# Mutating a minibinder against Fusobacterium hemolysin

The target is hemolysin from Fusobacterium, possibly just one domain of it: MDEINDIGNVIANTIDNKGEDKRNFFGILRAQRGATDLYNISGDSLNLLNEAYKSNKIGADEYKEGLRNIIEATGNDLGLNVSLVYLDTSTMPKDSKGSVGAAYIDKETGRTLIPINTDKIGSISELLGTVFEEISHIRDGLAGRQDKKVADDKSNNEKGLESLGRPSNDYAKKKFEKNDSSINLTTDQYHIV

The starting design is a 63-residue minibinder: MALYERYMGEINHGVKTESREVQLRRFREFMRRRGIDPDTASPVALLFAAADFKDELRRELAR

Modelled complex:
């Protein structure tokens, strides 16, 4: 049983007599706890990777591969099949609307992809905030919480759905700010032999 | 350059063991066997196909 959901349910039962604003409060608490769980699983590895990059022991290409591996392993610990994909503005899927990142779920297989728009990332903290946010969206989507929020609010407001992931982004940016660095991410290149 | 060629390059980096031309032919064959038309499929379908092809290449290299 998800410990965060248990805590949120207890608080909701205590407060729920007072209306819809309290449902957003519990959504925020759930997102913050979810981000904490991600950090507990991946934070040591990410801090080592960030330190290696900041000290020039590895370059941006090595950072990209290291992050890809850490996120795949973190996903496995969470029961997710998730992979990062480094795209640019021209190759981001159309419906991503110029976003820094996106999350796509193959409902037949459960495979999940997180495309990152490398044109829109200038720092490690921006990258990790985006990654934490997209994993939060994936977990909410797989649990049905995004569909339920839309149904409960009788709303197709994308800003309302966006608020489910922002606390995770903010959490990651805060956690990694002291070891933050600028980074120039590129997409992968074709090699002709 | 077709979109599936871009996705193959962007996803499959680091697992290439053959020339780009050979890998592109293999990727097209992979997609057709899975019922995905590389010339008409949606961008998201192509992106998942490229990721799945990378997994197949990684398994071949691990043998």
């Amino acid at each position: 049983m998800d410990e965060i959901n248990d805590i949120g349910n207890v608080i909701a039962n205590t407060i729920d007599n007072k209306g819809e604003d309290k449902r957003n409060f519990f959504g925020i608490l759930r997102a913050q706890r979810g981000a904490t769980d991600l950090y507990n699983i991946s934070g040591d590895s990410l801090n080592l990777l960030n330190e290696a990059y900041k000290s020039n022991k590895i370059g941006a290409d090595e950072y990209k591969e290291g992050l890809r591996n850490i996120i795949e392993a973190t996903g496995n610990d969470l029961g997710l099949n998730v992979s990062l994909v480094y795209l640019d503005t021209s190759t981001m899927p159309k419906d991503s609307k110029g976003s820094v990142g996106a999350a796509y779920i193959d409902k037949e297989t459960g495979r999940t992809l997180i495309p990152i728009n490398t044109d829109k990332i200038g720092s490690i903290s921006e990258l990790l905030g985006t990654v934490f946010e997209e994993i939060s969206h994936i977990r909410d989507g797989l649990a049905g919480r995004q569909d339920k929020k839309v149904a409960d609010d009788k709303s197709n407001n994308e800003k309302g759905l966006e608020s489910l992931g922002r606390p995770s982004n903010d959490y990651a940016k805060k956690k990694f700010e002291k070891n933050d660095s600028s980074i120039n991410l590129t997409t992968d290149q074709y090699h002709i032999v | 350059m077709a979109l599936y060629e871009r996705y193959m390059g962007e996803i499959n980096h680091g697992v290439k063991t053959e020339s780009r031309e050979v890998q592109l032919r293999r990727f097209r064959e992979f997609m057709r066997r899975r019922g995905i038309d590389p010339d008409t499929a949606s961008p998201v379908a192509l992106l998942f196909a490229a990721a799945d092809f990378k997994d197949e290449l990684r398994r071949e290299l691990a043998r």

Nothing here has been measured, and every structure and outcome is a computed prediction.

## Round 1

Is binding lost with glutamate in place of the binder's Arg6, lysine in place of Glu10, lysine in place of Arg20 and glutamate in place of Asp55?

Yes, predicted binding declines steeply, and the starting design remains the working design. Arg6, on the binder's first helix, forms a salt bridge with the target's Asp88 and a hydrogen bond with its Ser90. Glutamate there would turn attraction into repulsion. That is only one suspect among four mutations, since the variant has no reliable placement to inspect.

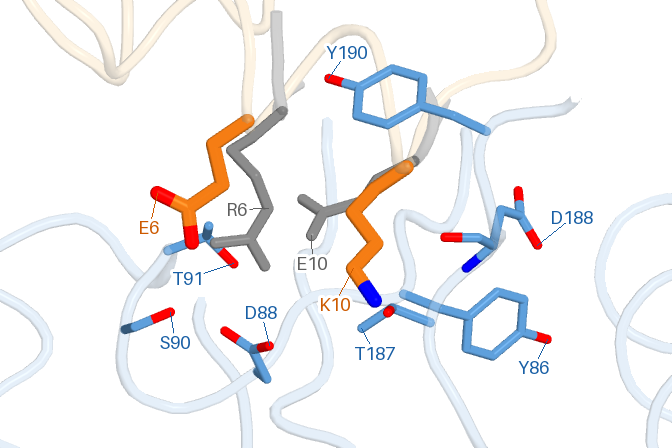
Lysine in place of Glu10 and glutamate in place of Arg6, overlaid on the earlier pose near target Asp88, Ser90 and Thr91, with old side chains gray, new ones orange and target residues blue. The close-ups each come from a single predicted structure, whose polar contacts are dashed; the description keeps to bonds found in a majority of the models.

## Round 2

Does a binder with glutamine in place of Glu5, aspartate in place of Glu10, glycine in place of Ala51 and glutamate in place of Asp55 hold the target more weakly or more strongly?

Much more weakly, in the prediction, with no dependable pose. Glu10 hydrogen-bonds to the target's Thr91, which a shorter aspartate may not reach. Ala51, on the binder's third helix, rests against the target's Leu113, and glycine would remove that contact and could loosen the helix.

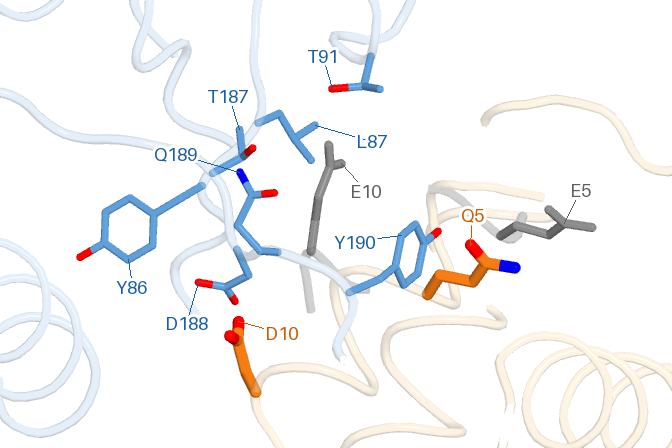
Aspartate in place of Glu10 and glutamine in place of Glu5, overlaid on the earlier pose near target Tyr86, Leu87 and Thr91.

## Round 3

Any binding penalty from alanine in place of the binder's Met8, threonine in place of Lys16, lysine in place of Phe48 and alanine in place of Arg58?

Yes, a heavy predicted penalty, and the complex becomes uncertain. Phe48 lies across the target's strands, touching Tyr104, Ile105, Asp106, Arg111 and Leu113. Lysine would replace that broad ring with a thin chain and bring positive charge near Arg111. Alanine at 58 also gives up a salt bridge to the target's Glu72.

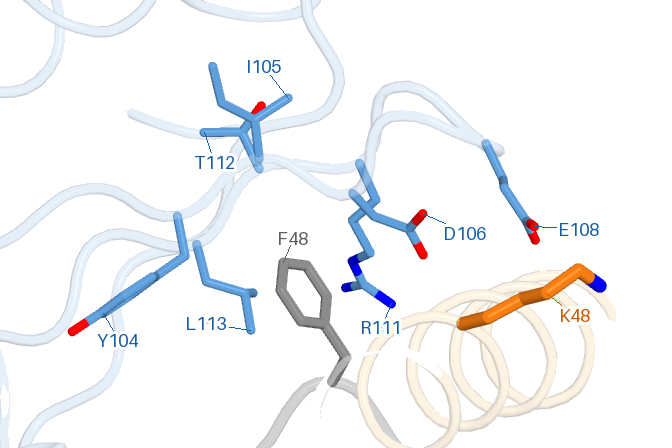
Lysine in place of Phe48, overlaid on the earlier pose near target Tyr104, Arg111 and Leu113.

## Round 4

Is binding lost with serine in place of the binder's Tyr7 and glutamine in place of Asp52?

Yes, modelled binding falls sharply, leaving no trustworthy pose. Tyr7 leans on the target's Leu87 and Thr91 and hydrogen-bonds to the Thr91 backbone. Serine keeps a hydroxyl but lacks the ring and the reach. Neutral glutamine, meanwhile, cannot reproduce Asp52's salt bridge to the target's Arg111. Either loss could matter.

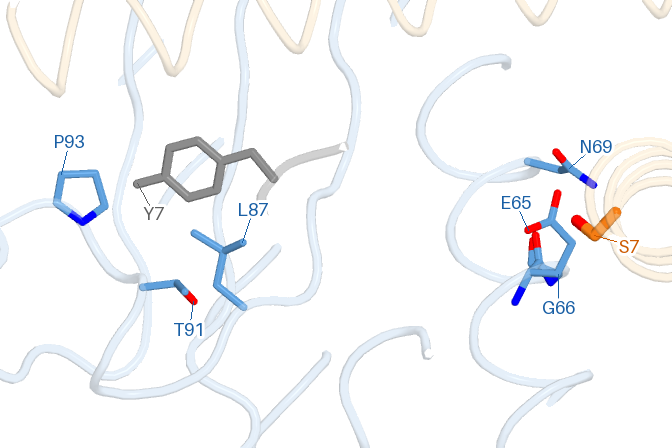
Serine in place of Tyr7, overlaid on the earlier pose near target Leu87, Thr91 and Pro93.

## Round 5

Is binding weakened or strengthened by glycine in place of the binder's His13, methionine in place of Gln23, leucine in place of Met31 and leucine in place of Ala51?

It is predicted to strengthen, and this becomes the working design. Leu51 keeps alanine's contact with the target's Leu113 and lies against its Ser83 and Arg111, plausibly filling spare room. Met23, on the second helix, newly meets the target's Tyr190, while Gly13 only grazes the target and Leu31 stays clear. The binder's Phe48 also picks up the target's Thr112. No mutation can claim the gain alone.

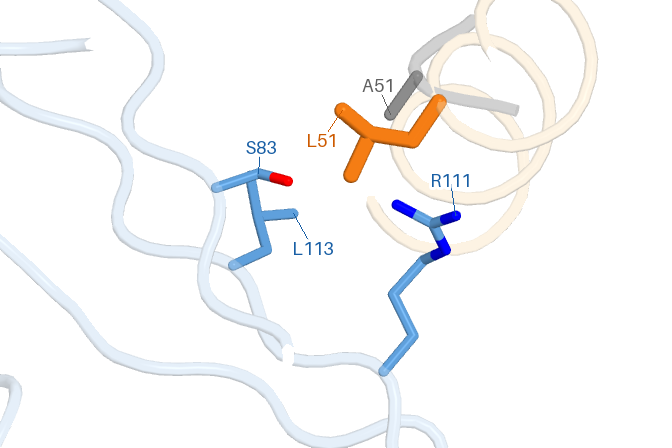
Leucine in place of Ala51, beside target Ser83, Arg111 and Leu113.

## Round 6

Any binding penalty from leucine in place of the binder's Gly9 and methionine in place of Lys16?

None; the prediction shows a bonus, and both mutations join the working design. Gly9 only brushed the target's loop around Tyr190, whereas Leu9 sets a hydrophobic side chain against that residue and should suit the first helix better. The gain comes even though Met16 loses Lys16's backbone hydrogen bond to Tyr190 and the binder's Met23 lets go of it too.

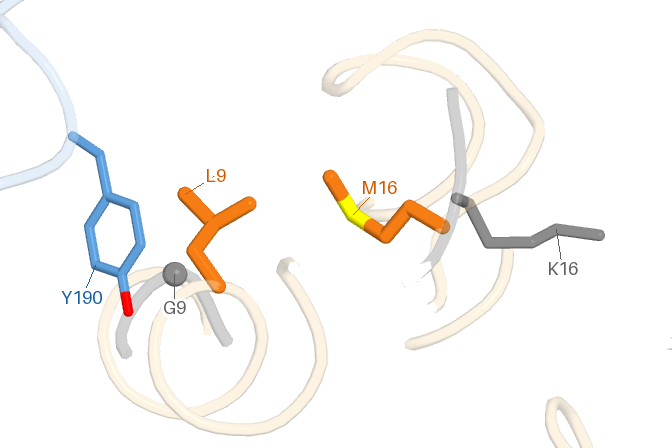
Leucine in place of Gly9 and methionine in place of Lys16, with target Tyr190.

## Round 7

Is binding lost with phenylalanine in place of the binder's Leu9, leucine in place of Glu10, alanine in place of Leu51 and alanine in place of Asp52?

Yes, computed binding declines, so the working design stays. Phe9 still meets the target's Tyr190. But Glu10 had come to form a salt bridge with the target's Arg68 and a hydrogen bond to its Tyr86 backbone, and Leu10 trades these for nonpolar contact with target Leu87, Thr91 and Thr187. Both alanines largely withdraw from the target's Arg111. Lost charge pairing may outweigh the new packing.

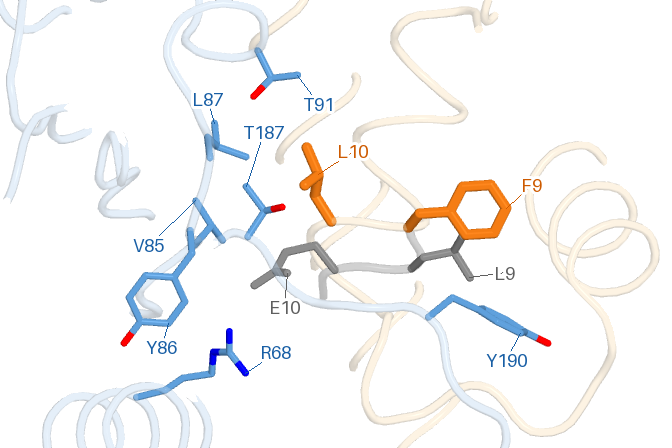
Leucine in place of Glu10 and phenylalanine in place of Leu9, near target Arg68, Tyr86, Leu87 and Tyr190.

## Round 8

Does the pairing of glycine in place of the binder's Phe48 and valine in place of Leu51 weaken or strengthen binding?

It weakens predicted binding drastically, and the binder finds no convincing position. Glycine strips away the ring that covers the target from Tyr104 to Asp106 and from Arg111 to Leu113. Valine has less reach toward the target's Ser83 than leucine. Both are also poorer helix formers, so packing and shape probably suffer together.

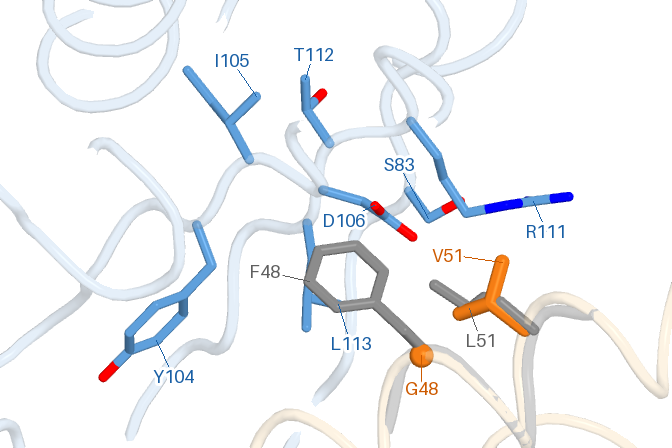
Glycine in place of Phe48 and valine in place of Leu51, overlaid on the earlier pose near target Ser83, Tyr104, Arg111 and Leu113.

## Round 9

Any binding penalty from lysine in place of the binder's Arg6, tryptophan in place of Tyr7, aspartate in place of Glu10 and leucine in place of Phe48?

Yes, a large one is predicted. Each mutation looks conservative, yet the binder shifts and none of the new side chains keeps a stable hold on the target. The first helix loses its links to target Arg68, Asp88 and Thr91, and Leu48 leaves the strands. Length and shape seem to matter here as well as chemical class.

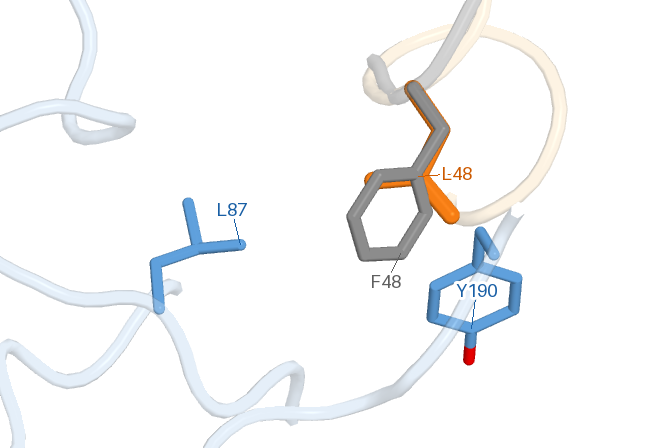
Leucine in place of Phe48, with the old binder overlaid on the new pose and target Leu87 and Tyr190 drawn.

## Round 10

Is binding lost with alanine in place of the binder's Leu9, tyrosine in place of Glu10, glycine in place of Arg20 and arginine in place of Asp52?

Yes, expected binding drops a long way. The pose moves, and Tyr10 hydrogen-bonds to the target's Asp88 instead of pairing with its Arg68. Ala9 scarcely reaches the target's Tyr190, and Gly20 loses a hydrogen bond to that residue's backbone. Arg52 replaces a salt bridge to the target's Arg111 with a like charge, which may help displace the third helix.

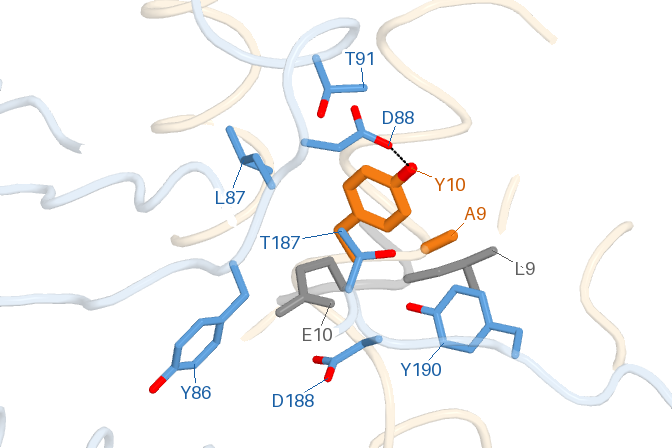
Tyrosine in place of Glu10 and alanine in place of Leu9, near target Asp88, Thr91 and Tyr190.

## Round 11

Is binding weakened or strengthened by alanine in place of each of the binder's Ile11, Asn12 and Arg33, plus valine in place of Leu24?

The prediction has it strengthened, and all four enter the working design. Only Ile11 had a steady contact, with the target's Val85, and the binder's Glu10 now takes that over. The binder's Arg6 gives up the target's Ser90 and is now found at its Tyr86 backbone and Tyr190. Alanine may let the first helix settle differently, but the contacts do not clearly explain the gain.

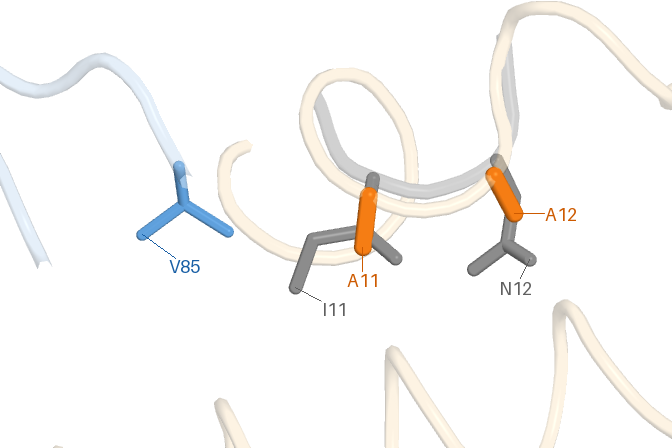
Alanine in place of Ile11 and of Asn12, with target Val85.

## Round 12

Any binding penalty from methionine in place of the binder's Arg6, histidine in place of Tyr7, alanine in place of Glu10 and tyrosine in place of Leu47?

Yes, a severe modelled penalty, with no credible pose. Methionine and alanine cannot make side-chain hydrogen bonds to the target's Tyr86 backbone as arginine and glutamate can, and histidine is shorter than Tyr7. Leu47 nestles among the target's Leu87, Pro93 and Leu113, where tyrosine may be too bulky.

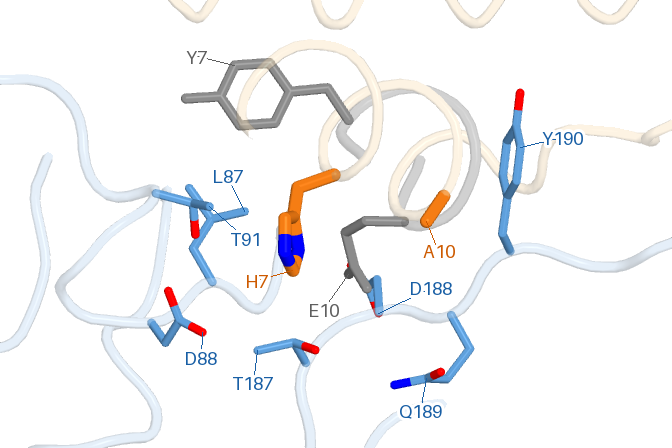
Alanine in place of Glu10 and histidine in place of Tyr7, near target Leu87, Asp88 and Thr91.

## Round 13

Is binding lost with isoleucine in place of the binder's Tyr7 and leucine in place of Val44?

Yes, predicted binding falls far, and the placement is unreliable. Isoleucine is hydrophobic but has neither tyrosine's flat ring nor a hydroxyl to offer the target's Thr91 backbone. Val44 sits against the target's Pro93 and Tyr104, where a longer leucine might crowd. The two effects cannot be separated.

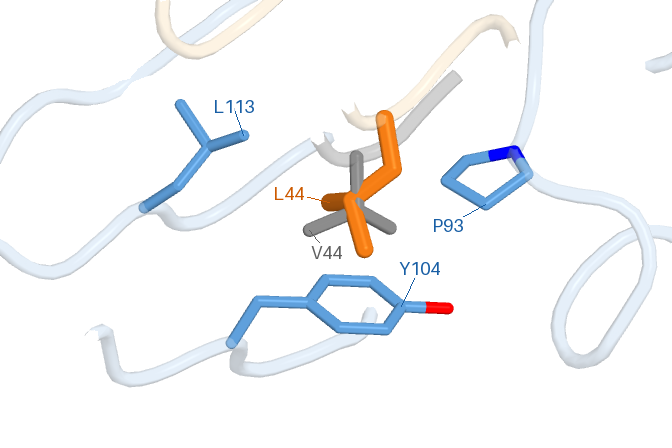
Leucine in place of Val44, near target Pro93, Tyr104 and Leu113.

## Round 14

Does binding weaken or strengthen with phenylalanine in place of both Arg6 and Glu10 on the binder, asparagine in place of Tyr7 and tryptophan in place of Leu51?

It weakens greatly in the model, which settles on no clear pose. The phenylalanines remove the polar groups serving the target's Arg68 and Tyr86 backbone, and asparagine would cover little of its Leu87. Tryptophan may overfill the space leucine occupies by the target's Ser83, Arg111 and Leu113.

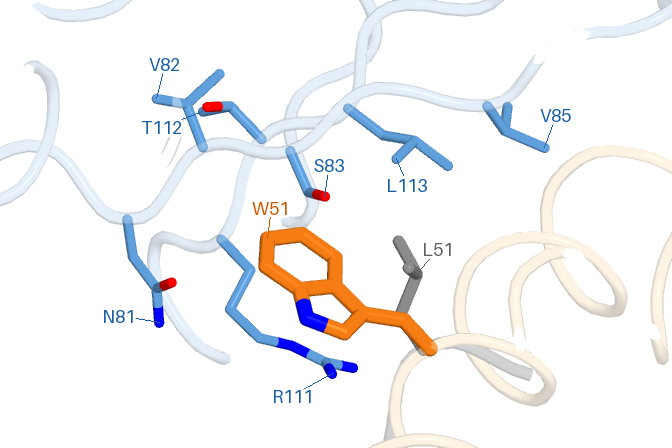
Tryptophan in place of Leu51, near target Ser83, Arg111 and Leu113.

## Round 15

Any binding penalty from glutamine in place of the binder's Leu47 and lysine in place of Arg58?

Yes, the predicted cost is large, and the docking becomes doubtful. Glutamine would push a polar amide among the target's nonpolar Leu87, Pro93 and Leu113. Lysine keeps the charge that pairs with the target's Glu72, though with less reach. Position 47 looks the likelier cause.

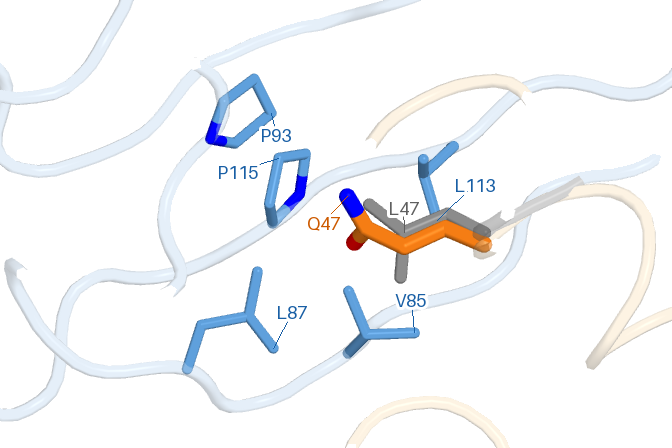
Glutamine in place of Leu47, near target Leu87, Pro93 and Leu113.

## Round 16

Is binding lost with methionine in place of the binder's Leu47, isoleucine in place of Phe48, arginine in place of Leu51 and glutamate in place of Asp52?

Yes, computed binding declines sharply, with no firm pose. These mutations reshape the third helix's contact face. Isoleucine probably cannot span the target's strands as Phe48 does, and Arg51 would bring positive charge beside the target's Arg111, whose salt bridge must also adjust to a longer acid.

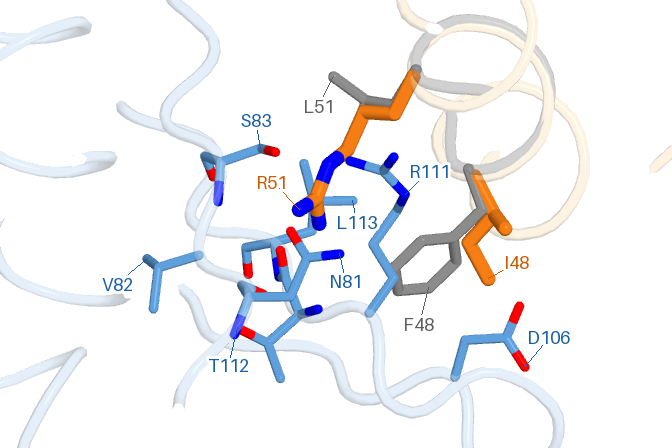
Isoleucine in place of Phe48 and arginine in place of Leu51, overlaid on the earlier pose near target Ser83, Arg111 and Leu113.

## Round 17

Is binding weakened or strengthened by lysine in place of the binder's Arg6, alanine in place of Gly13, serine in place of Gly14 and methionine in place of Leu47?

It is predicted to be much weaker. Met47 keeps leucine's neighbors, but Lys6 leaves the target's Tyr86 backbone and Tyr190 and rests on its Thr91. Ala13 and Ser14 only skim the target, though replacing glycines could strain the binder's loop. The contacts explain the size of the drop only in part.

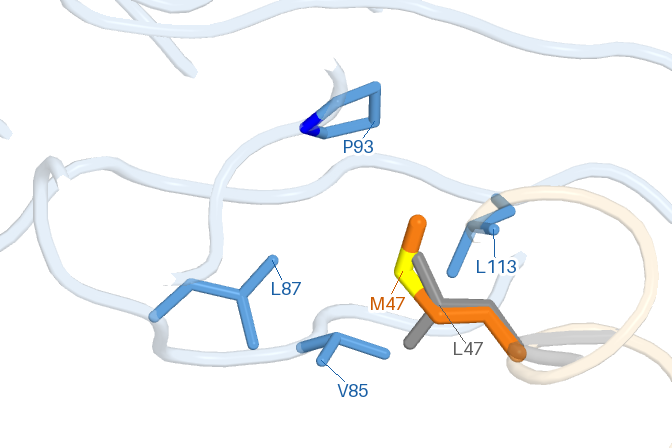
Methionine in place of Leu47, near target Val85, Leu87, Pro93 and Leu113.

## What this target wants

The best design comes from round 11 and carries the mutations of rounds 5, 6 and 11. Its predicted binding is far better than the start's, with a confidently modelled interface.

Its sequence is: MALYERYMLEAAGGVMTESREVMVRRFREFLRARGIDPDTASPVALLFAALDFKDELRRELAR

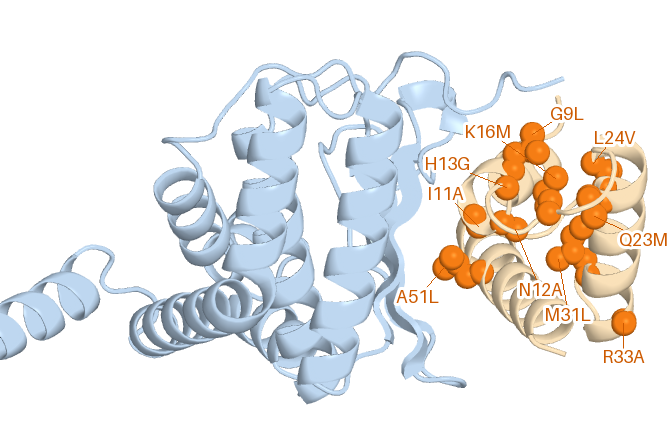
The final complex, with the target pale blue, the binder pale orange and side chains that differ from the start as orange spheres.

The predictions favor a hydrophobic face on the binder's third helix, fitted to the target's strands and Pro93: a compact Val44, leucines at 47 and 51, and a broad aromatic Phe48. Matching charges border it, with the binder's Asp52 and Asp55 paired to the target's Arg111, and its Arg58 to the target's Glu72.

On the first helix, they favor Tyr7 against the target's Leu87 and Thr91, Arg6 reaching the target's Tyr86 backbone, and Glu10 reaching both that backbone and the target's Arg68. Leucine at 9 and alanine at 11 and 12 accompany predicted gains.

They argue against adding positive charge near the target's Arg111, polar groups at binder position 47 or great bulk at 51, and against even similar-looking replacements at 6, 7, 10 and 48. Because every round combines mutations, each of these preferences is an inference.